The target is a DUF3788 domain-containing protein from Bacillota.

Target sequence: MDIQQDSTHIPQIEDFYAVIHNKLFEKFLQAMKDIFSCEPQMEFSRCTWEYGWNMKFKKRGRNLCTLYAREQYFTLLIIIGKKEAPYLEALLPHLGNAMQEIIQETAEGNGQRWLMIDVEDEGSVYQDIWKLLALRACCYDVAESE

Starting binder sequence: MEEIKEEFIELYEEMIENAKDKKKFAKYFSALFDLVLENGITGPIFEELEELALEEIEERKKKQ

In silico complex, binder last:
């Protein structure tokens, strides 16, 4: 039985690493803790697109990203909403070409972009996720301080 | 290290002061997080510097 698809048994971080088998995953977890003071929360999805356990990273009740385990990499879902969209557009020139392509190829629905980002190595995509995550964390707070 | 802290505070202040100008916000935001990543600024240090920057912003508002 695949532990990632068994809703009756909450996996540990080690179980995710056993699937991913990439030290970048451990580096990502440490960076989320170091930069955003954010620990993963295990959640089970019954959605047929991404059935099984995932990791949600929340700050102040807001989901910064969702992590899906893959073999030898991981995928992040980062949702850029209506409020963040103008700031994302302004940020594009400061992102690498690979991330710009991911964003441009992601269809906007109801003012949102559901960015599915495959993180395979420490290249430009990995470097750029932090600006997207920070945008999720900071943009809401900046708008409220008005 | 002290130079890095001063640069962080300056960039953070500029980012907040320019929040309504999306191009300026993105400029300072990008520079700030480049600094964070290049220097391995951890969450506790980030939060400390953020507090100092916000205190300076508030102090300037009271003097103006």
């Amino acid at each position: 039985m695949d532990i990632q698809q068994d809703s009756t048994h909450i996996p540990q971080i080690e179980d995710f690493y056993a699937v991913i088998h990439n030290k970048l995953f451990e580096k990502f977890l440490q960076a989320m803790k170091d930069i955003f003071s954010c620990e993963p929360q295990m959640e089970f999805s019954r959605c047929t697109w991404e059935y099984g356990w995932n990791m949600k990273f929340k700050k102040r009740g807001r989901n910064l990203c969702t992590l899906y385990a893959r073999e030898q990499y991981f995928t992040l879902l980062i949702i850029i909403g209506k409020k963040e969209a103008p700031y994302l557009e302004a940020l594009l020139p400061h992102l690498g070409n690979a991330m710009q392509e991911i964003i441009q190829e992601t269809a906007e629905g109801n003012g949102q972009r559901w960015l599915m980002i495959d993180v395979e190595d420490e290249g430009s995509v990995y470097q750029d996720i932090w600006k997207l995550l920070a945008l999720r964390a900071c943009c809401y707070d900046v708008a409220e301080s008005e | 290290m002290e130079e890095i802290k001063e640069e962080f505070i300056e960039l953070y202040e500029e980012m907040i002061e320019n929040a309504k100008d999306k191009k300026k916000f993105a400029k300072y935001f990008s520079a700030l997080f480049d600094l964070v990543l290049e220097n391995g600024i951890t969450g506790p240090i980030f939060e400390e510097l953020e507090e100092l920057a916000l205190e300076e912003i508030e102090e300037r508002k009271k003097k103006q």

All structures and changes in binding described here are predictions, and none has been measured.

The first design changes the binder's lysine 23 to arginine and phenylalanine 29 to glutamate, and is predicted to destabilize the complex relative to the starting baseline. Lys23 only grazes the target's Ala90, but Phe29, on the second helix, lies against the target's Leu91, Lys131, Ala134 and Leu135. The variant has no reliable placement on the target. A charge in that largely nonpolar patch is the likelier cause, though the mutations are not separated.

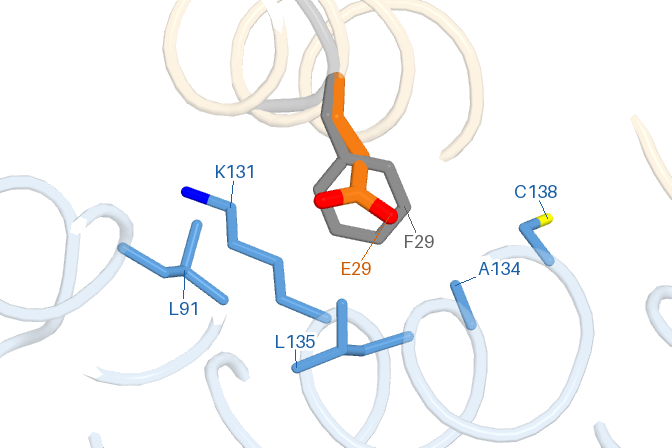
Phenylalanine 29 to glutamate, overlaid on the baseline pose near the target's Leu91, Lys131, Ala134 and Leu135, with the old side chain gray, the new one orange and target residues blue. Only one of the repeated predictions is pictured each time, with dashes for its possible hydrogen bonds; the text counts only contacts that most of the models share.

Changing serine 30 to asparagine is expected to make little difference. Both side chains rest against the target's His94 and hydrogen bond to its Lys131, so either small polar residue seems to serve. The baseline keeps serine.

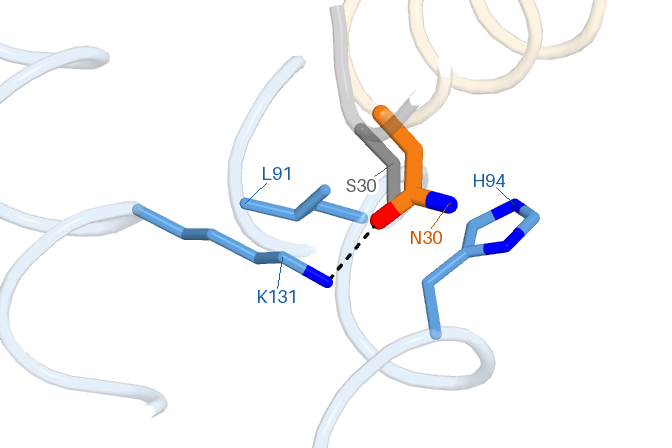
Serine 30 to asparagine, with the target's Leu91, His94 and Lys131.

The next design combines alanine 19 to leucine, lysine 22 to valine and alanine 26 to leucine, and is expected to hurt binding. In the baseline, the backbone of the binder's loop residue Ala19 hydrogen bonds to the target's Tyr87, Lys22 lies against the target's Pro86 and Tyr87, and Ala26 meets its Ala90. The variant's pose is uncertain. Leucine may be too bulky where two alanines meet, but any of the three could be responsible.

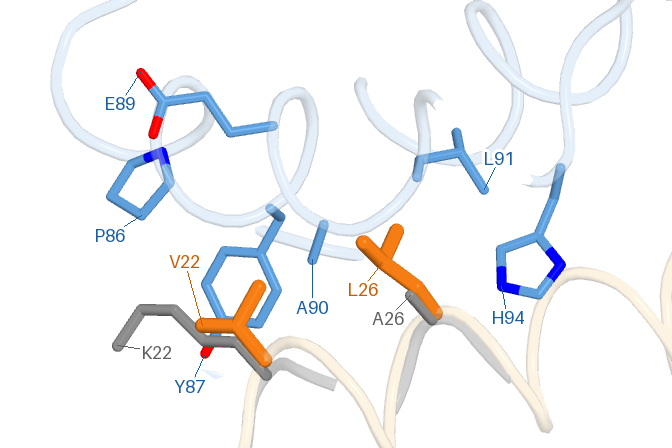
Alanine 26 to leucine and lysine 22 to valine, overlaid on the baseline pose beside the target's Pro86, Tyr87 and Ala90.

Alanine 26 to glutamine, phenylalanine 33 to isoleucine and threonine 42 to tyrosine are together predicted to destabilize the complex. The original residues touch the target's Ala90, Ala134 and Asp34, respectively, and no dependable pose emerges for their replacements. Crowding at 26 or 42 is plausible, as is the loss of the ring at 33. The baseline stands.

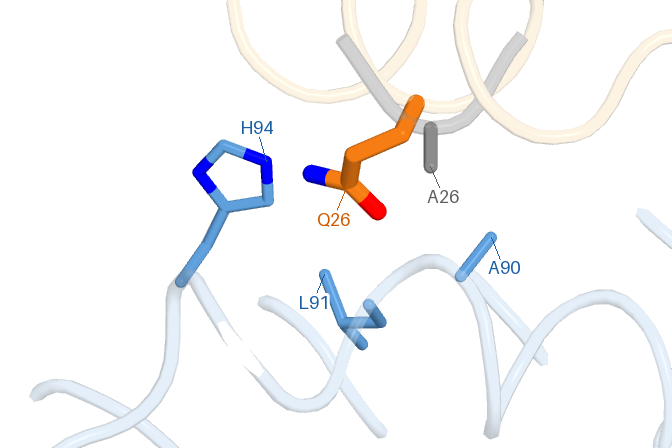
Alanine 26 to glutamine, near the target's Ala90, Leu91 and His94.

Mutating glycine 43 to aspartate is predicted to stabilize the complex greatly. At the start of the binder's third helix, glycine offers only a backbone hydrogen bond to the backbone of the target's Asp34. Aspartate keeps it, nestles against the target's Ile35, Phe36 and Ser37, hydrogen bonds to that serine and forms a salt bridge with the target's Lys59. A short acidic side chain appears well matched to these polar partners, and this design becomes the baseline.

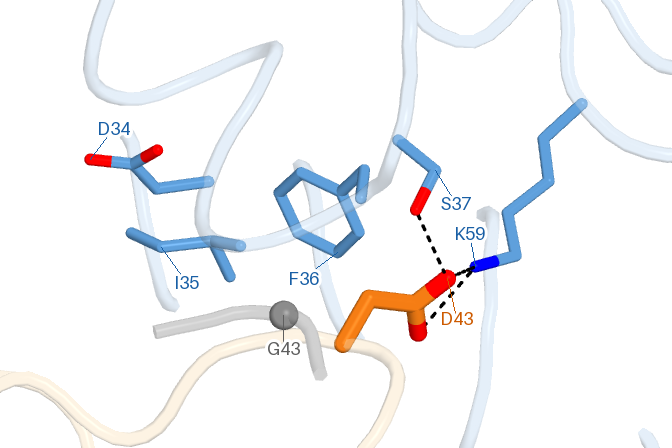
Glycine 43 to aspartate, with the target's Asp34, Ile35, Phe36, Ser37 and Lys59.

A design with lysine 22 to proline, serine 30 to asparagine and lysine 63 to alanine is expected to help. The contacts do not explain why. Pro22 keeps the packing on the target's Pro86 and Tyr87, Asn30 keeps the contacts with its His94 and Lys131, and position 63 stays clear of the interface. The binder even loses the contacts of Met15 and Phe25 with the target's Cys139, and of Ile16 with its Val142. Proline might steady the start of the second helix, but that is conjecture. All three mutations join the baseline.

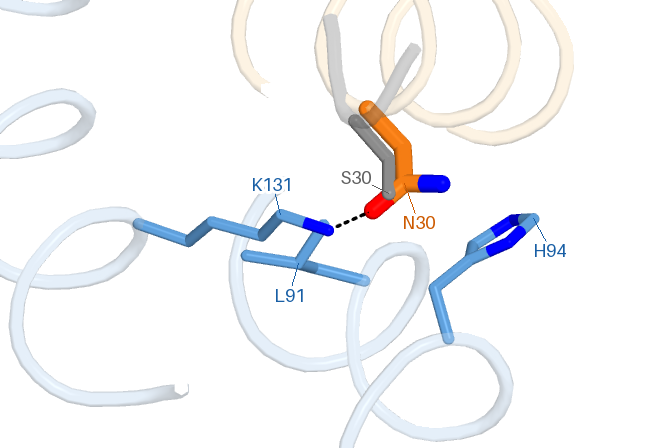
Serine 30 to asparagine, beside the target's Leu91, His94 and Lys131.

With lysine 23 to tryptophan, the complex is predicted to be strongly destabilized. The lysine barely reaches the target's Ala90, whereas tryptophan settles against both Ala90 and Pro93. The added packing does not account for the loss, and shows that more contact need not mean better predicted binding. Lys23 stays.

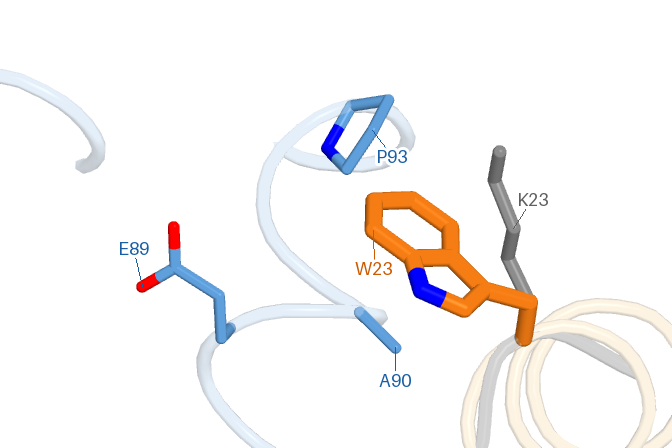
Lysine 23 to tryptophan, with the target's Glu89, Ala90 and Pro93.

Phenylalanine 29 to histidine, paired with glutamate 47 to tyrosine, is expected to hurt badly. One mutation puts a polar ring where Phe29 meets the target's Leu91, Ala134 and Leu135. The other removes the charge behind a salt bridge from the binder's third helix to the target's Lys59. The variant cannot be placed with confidence, and either change could be to blame.

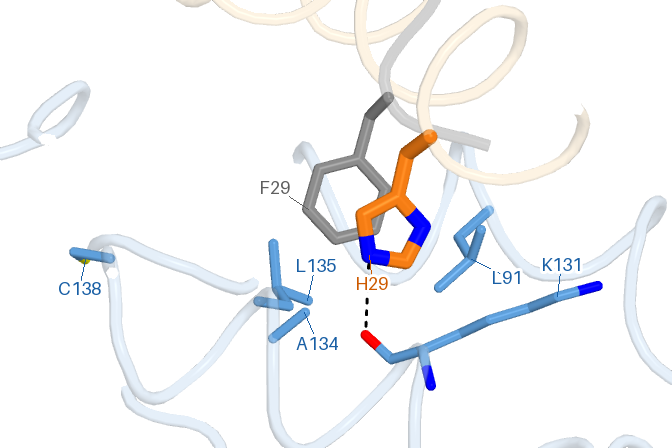
Phenylalanine 29 to histidine, among the target's Leu91, Lys131, Ala134, Leu135 and Cys138.

On its own, phenylalanine 29 to histidine is also predicted to destabilize the complex severely, again leaving no trustworthy pose. This mutation is therefore enough for the loss, and the cost of replacing Glu47 remains unknown. Histidine is aromatic but smaller and more polar, which suggests that the patch around the target's Leu91 and Leu135 needs a large hydrophobic side chain. Phe29 remains in the baseline.

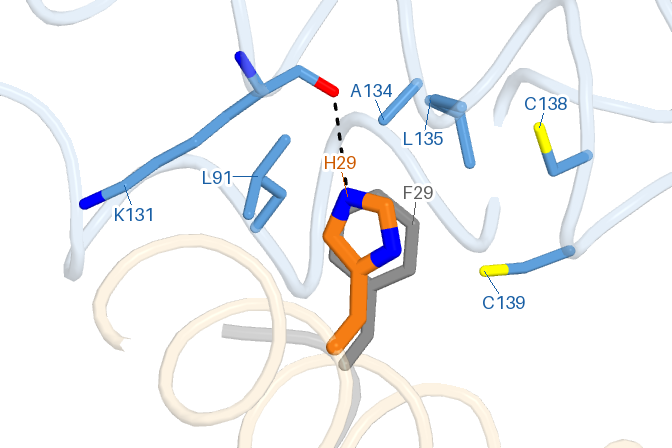
Phenylalanine 29 to histidine as a single mutation, with the target's Leu91, Lys131, Ala134, Leu135, Cys138 and Cys139.

Next come phenylalanine 25 to histidine and alanine 26 to glycine, which are expected to hurt considerably. His25 keeps the contact with the target's Tyr87 but trades its Val142 for Cys139, while the binder's Ile16 regains Val142. Gly26 only brushes the target's Ala90 and His94, where alanine sat firmly on Ala90. Lost nonpolar surface and glycine's tendency to loosen a helix could both contribute, and neither mutation is kept.

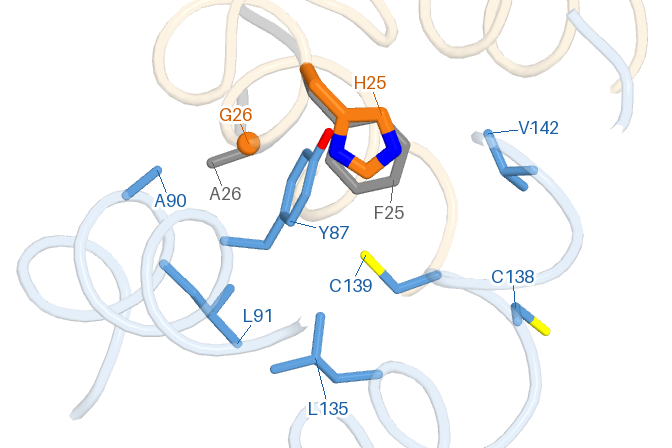
Phenylalanine 25 to histidine and alanine 26 to glycine, near the target's Tyr87, Ala90, Cys139 and Val142.

A large destabilization is predicted for threonine 42 to asparagine with aspartate 43 to serine. The binder's loop residue 42 nearly loses touch with the target's Asp34. Ser43 keeps only the backbone hydrogen bond, giving up the packing on the target's residues 35 to 37, the hydrogen bond to Ser37 and the salt bridge to Lys59. That returns it to the contacts glycine had and probably explains much of the loss, though Asn42 may add to it. The baseline is unchanged.

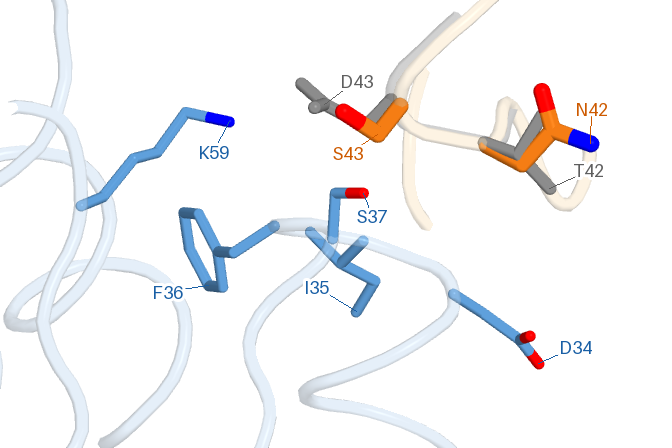
Aspartate 43 to serine and threonine 42 to asparagine, with the target's Asp34, Ser37 and Lys59.

Trimming isoleucine 16 to alanine is expected neither to help nor to hurt appreciably. In the baseline this first-helix residue only skims the target's Val142, and alanine makes no lasting contact, so that touch seems to be worth little. The baseline retains isoleucine.

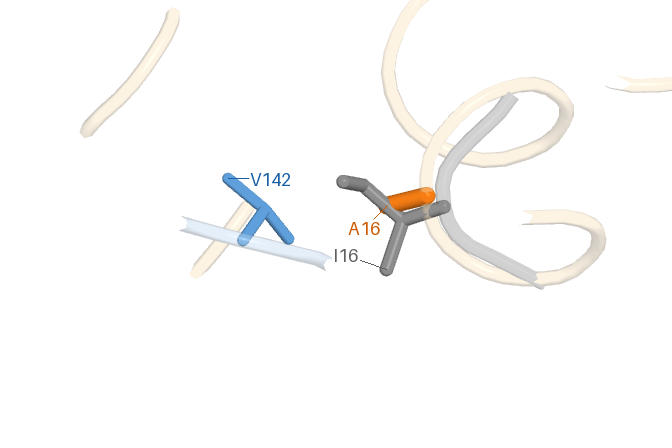
Isoleucine 16 to alanine, near the target's Val142.

Alanine 19 to proline with lysine 23 to arginine is predicted to destabilize the complex. The backbone hydrogen bond from position 19 to the target's Tyr87 survives, and arginine grazes its Ala90 just as lysine does, so the contacts offer no explanation. Proline may strain the binder's loop, but it is not tested alone. Both mutations are dropped.

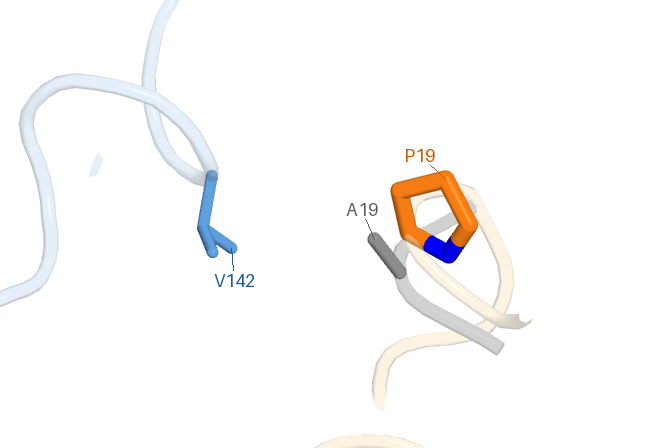
Alanine 19 to proline, shown with the target's Val142.

Changing glutamate 13 to lysine and phenylalanine 33 to tryptophan is expected to help. Position 13 makes no steady contact with the target in either form. Phe33 touches only the target's Ala134, while the larger indole also reaches its Ile35 and Phe36, beside the binder's Asp43. That extra hydrophobic packing is the likelier source of the gain, although the charge reversal at 13 cannot be excluded. The baseline takes both mutations.

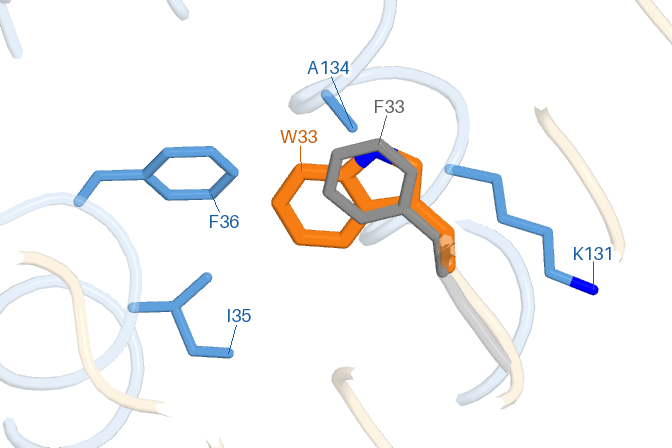
Phenylalanine 33 to tryptophan, with the target's Ile35, Phe36, Lys131 and Ala134.

Alanine 26 to leucine, phenylalanine 29 to leucine and aspartate 34 to asparagine are predicted to destabilize the complex sharply. No convincing pose is found, so the explanation rests on the baseline. Leu26 adds bulk against the target's Ala90, Leu29 shrinks a side chain that now also reaches its Cys138, and the binder's Asn34 lacks the charge for the salt bridge to the target's Lys131. Their shares cannot be separated, and none is retained.

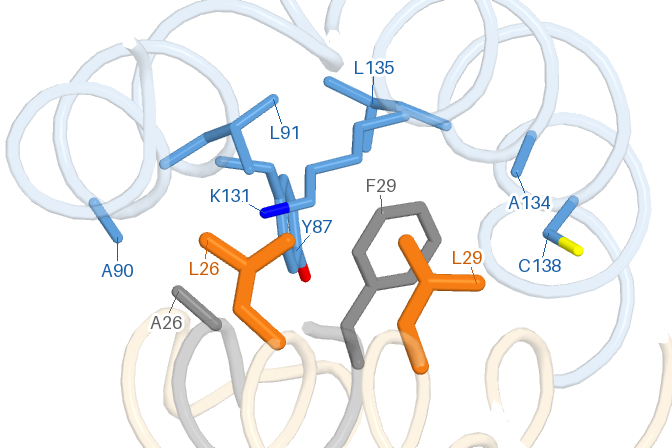
Phenylalanine 29 to leucine and alanine 26 to leucine, with the target's Ala90, Leu91, Ala134, Leu135 and Cys138.

Combining isoleucine 16 to phenylalanine, alanine 26 to tryptophan and tryptophan 33 to valine is expected to hurt a great deal. Ile16 has little contact to lose, but tryptophan probably overfills the space at the target's Ala90, and valine is likely too short to span its Ile35, Phe36 and Ala134. With the variant's placement unresolved these remain inferences, and the baseline holds.

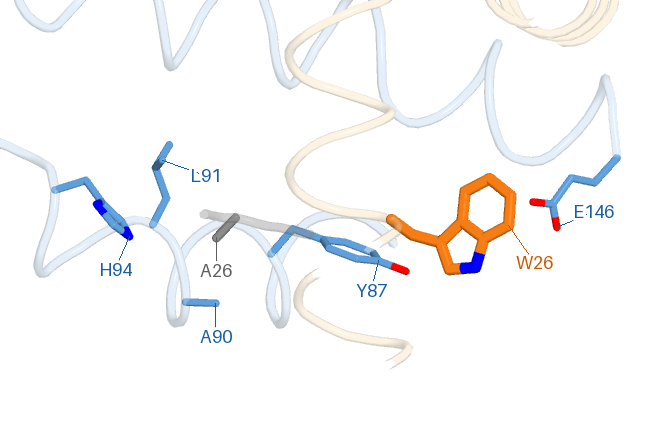
Alanine 26 to tryptophan, overlaid on the baseline pose near the target's Tyr87, Ala90, Leu91 and His94.

The best design is therefore the baseline carrying Lys13, Pro22, Asn30, Trp33, Asp43 and Ala63. It has a confidently modelled interface and is predicted to bind far better than the starting binder.

Final binder sequence: MEEIKEEFIELYKEMIENAKDPKKFAKYFNALWDLVLENGITDPIFEELEELALEEIEERKKAQ

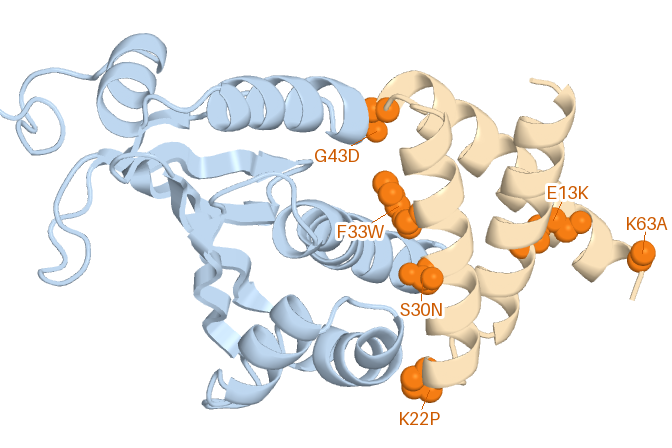
The whole final complex, with the target pale blue, the binder pale orange and side chains that differ from the start as orange spheres.

Against this target, the predictions favor a helix with large hydrophobic rings and acidic residues nearby. The clearest evidence is for the binder's Phe29, against the target's Leu91, Ala134 and Leu135, and for its Asp43, which engages the target's Ser37 and Lys59. Evidence from combined mutations supports tryptophan at binder position 33 to reach the target's Ile35 and Phe36, phenylalanine at 25 against its Tyr87, and alanine at 26 against its Ala90. The binder's Asp34 and Glu47 form salt bridges with the target's Lys131 and its Lys59 and Arg60, respectively, though neither is tested alone. Binder position 30 accepts serine or asparagine, and 16 tolerates alanine. The predictions argue against a polar residue at 29 and tryptophan at 23 and, less directly, against bulk or glycine at 26, smaller branched side chains at 33 and losing the carboxylate at 43.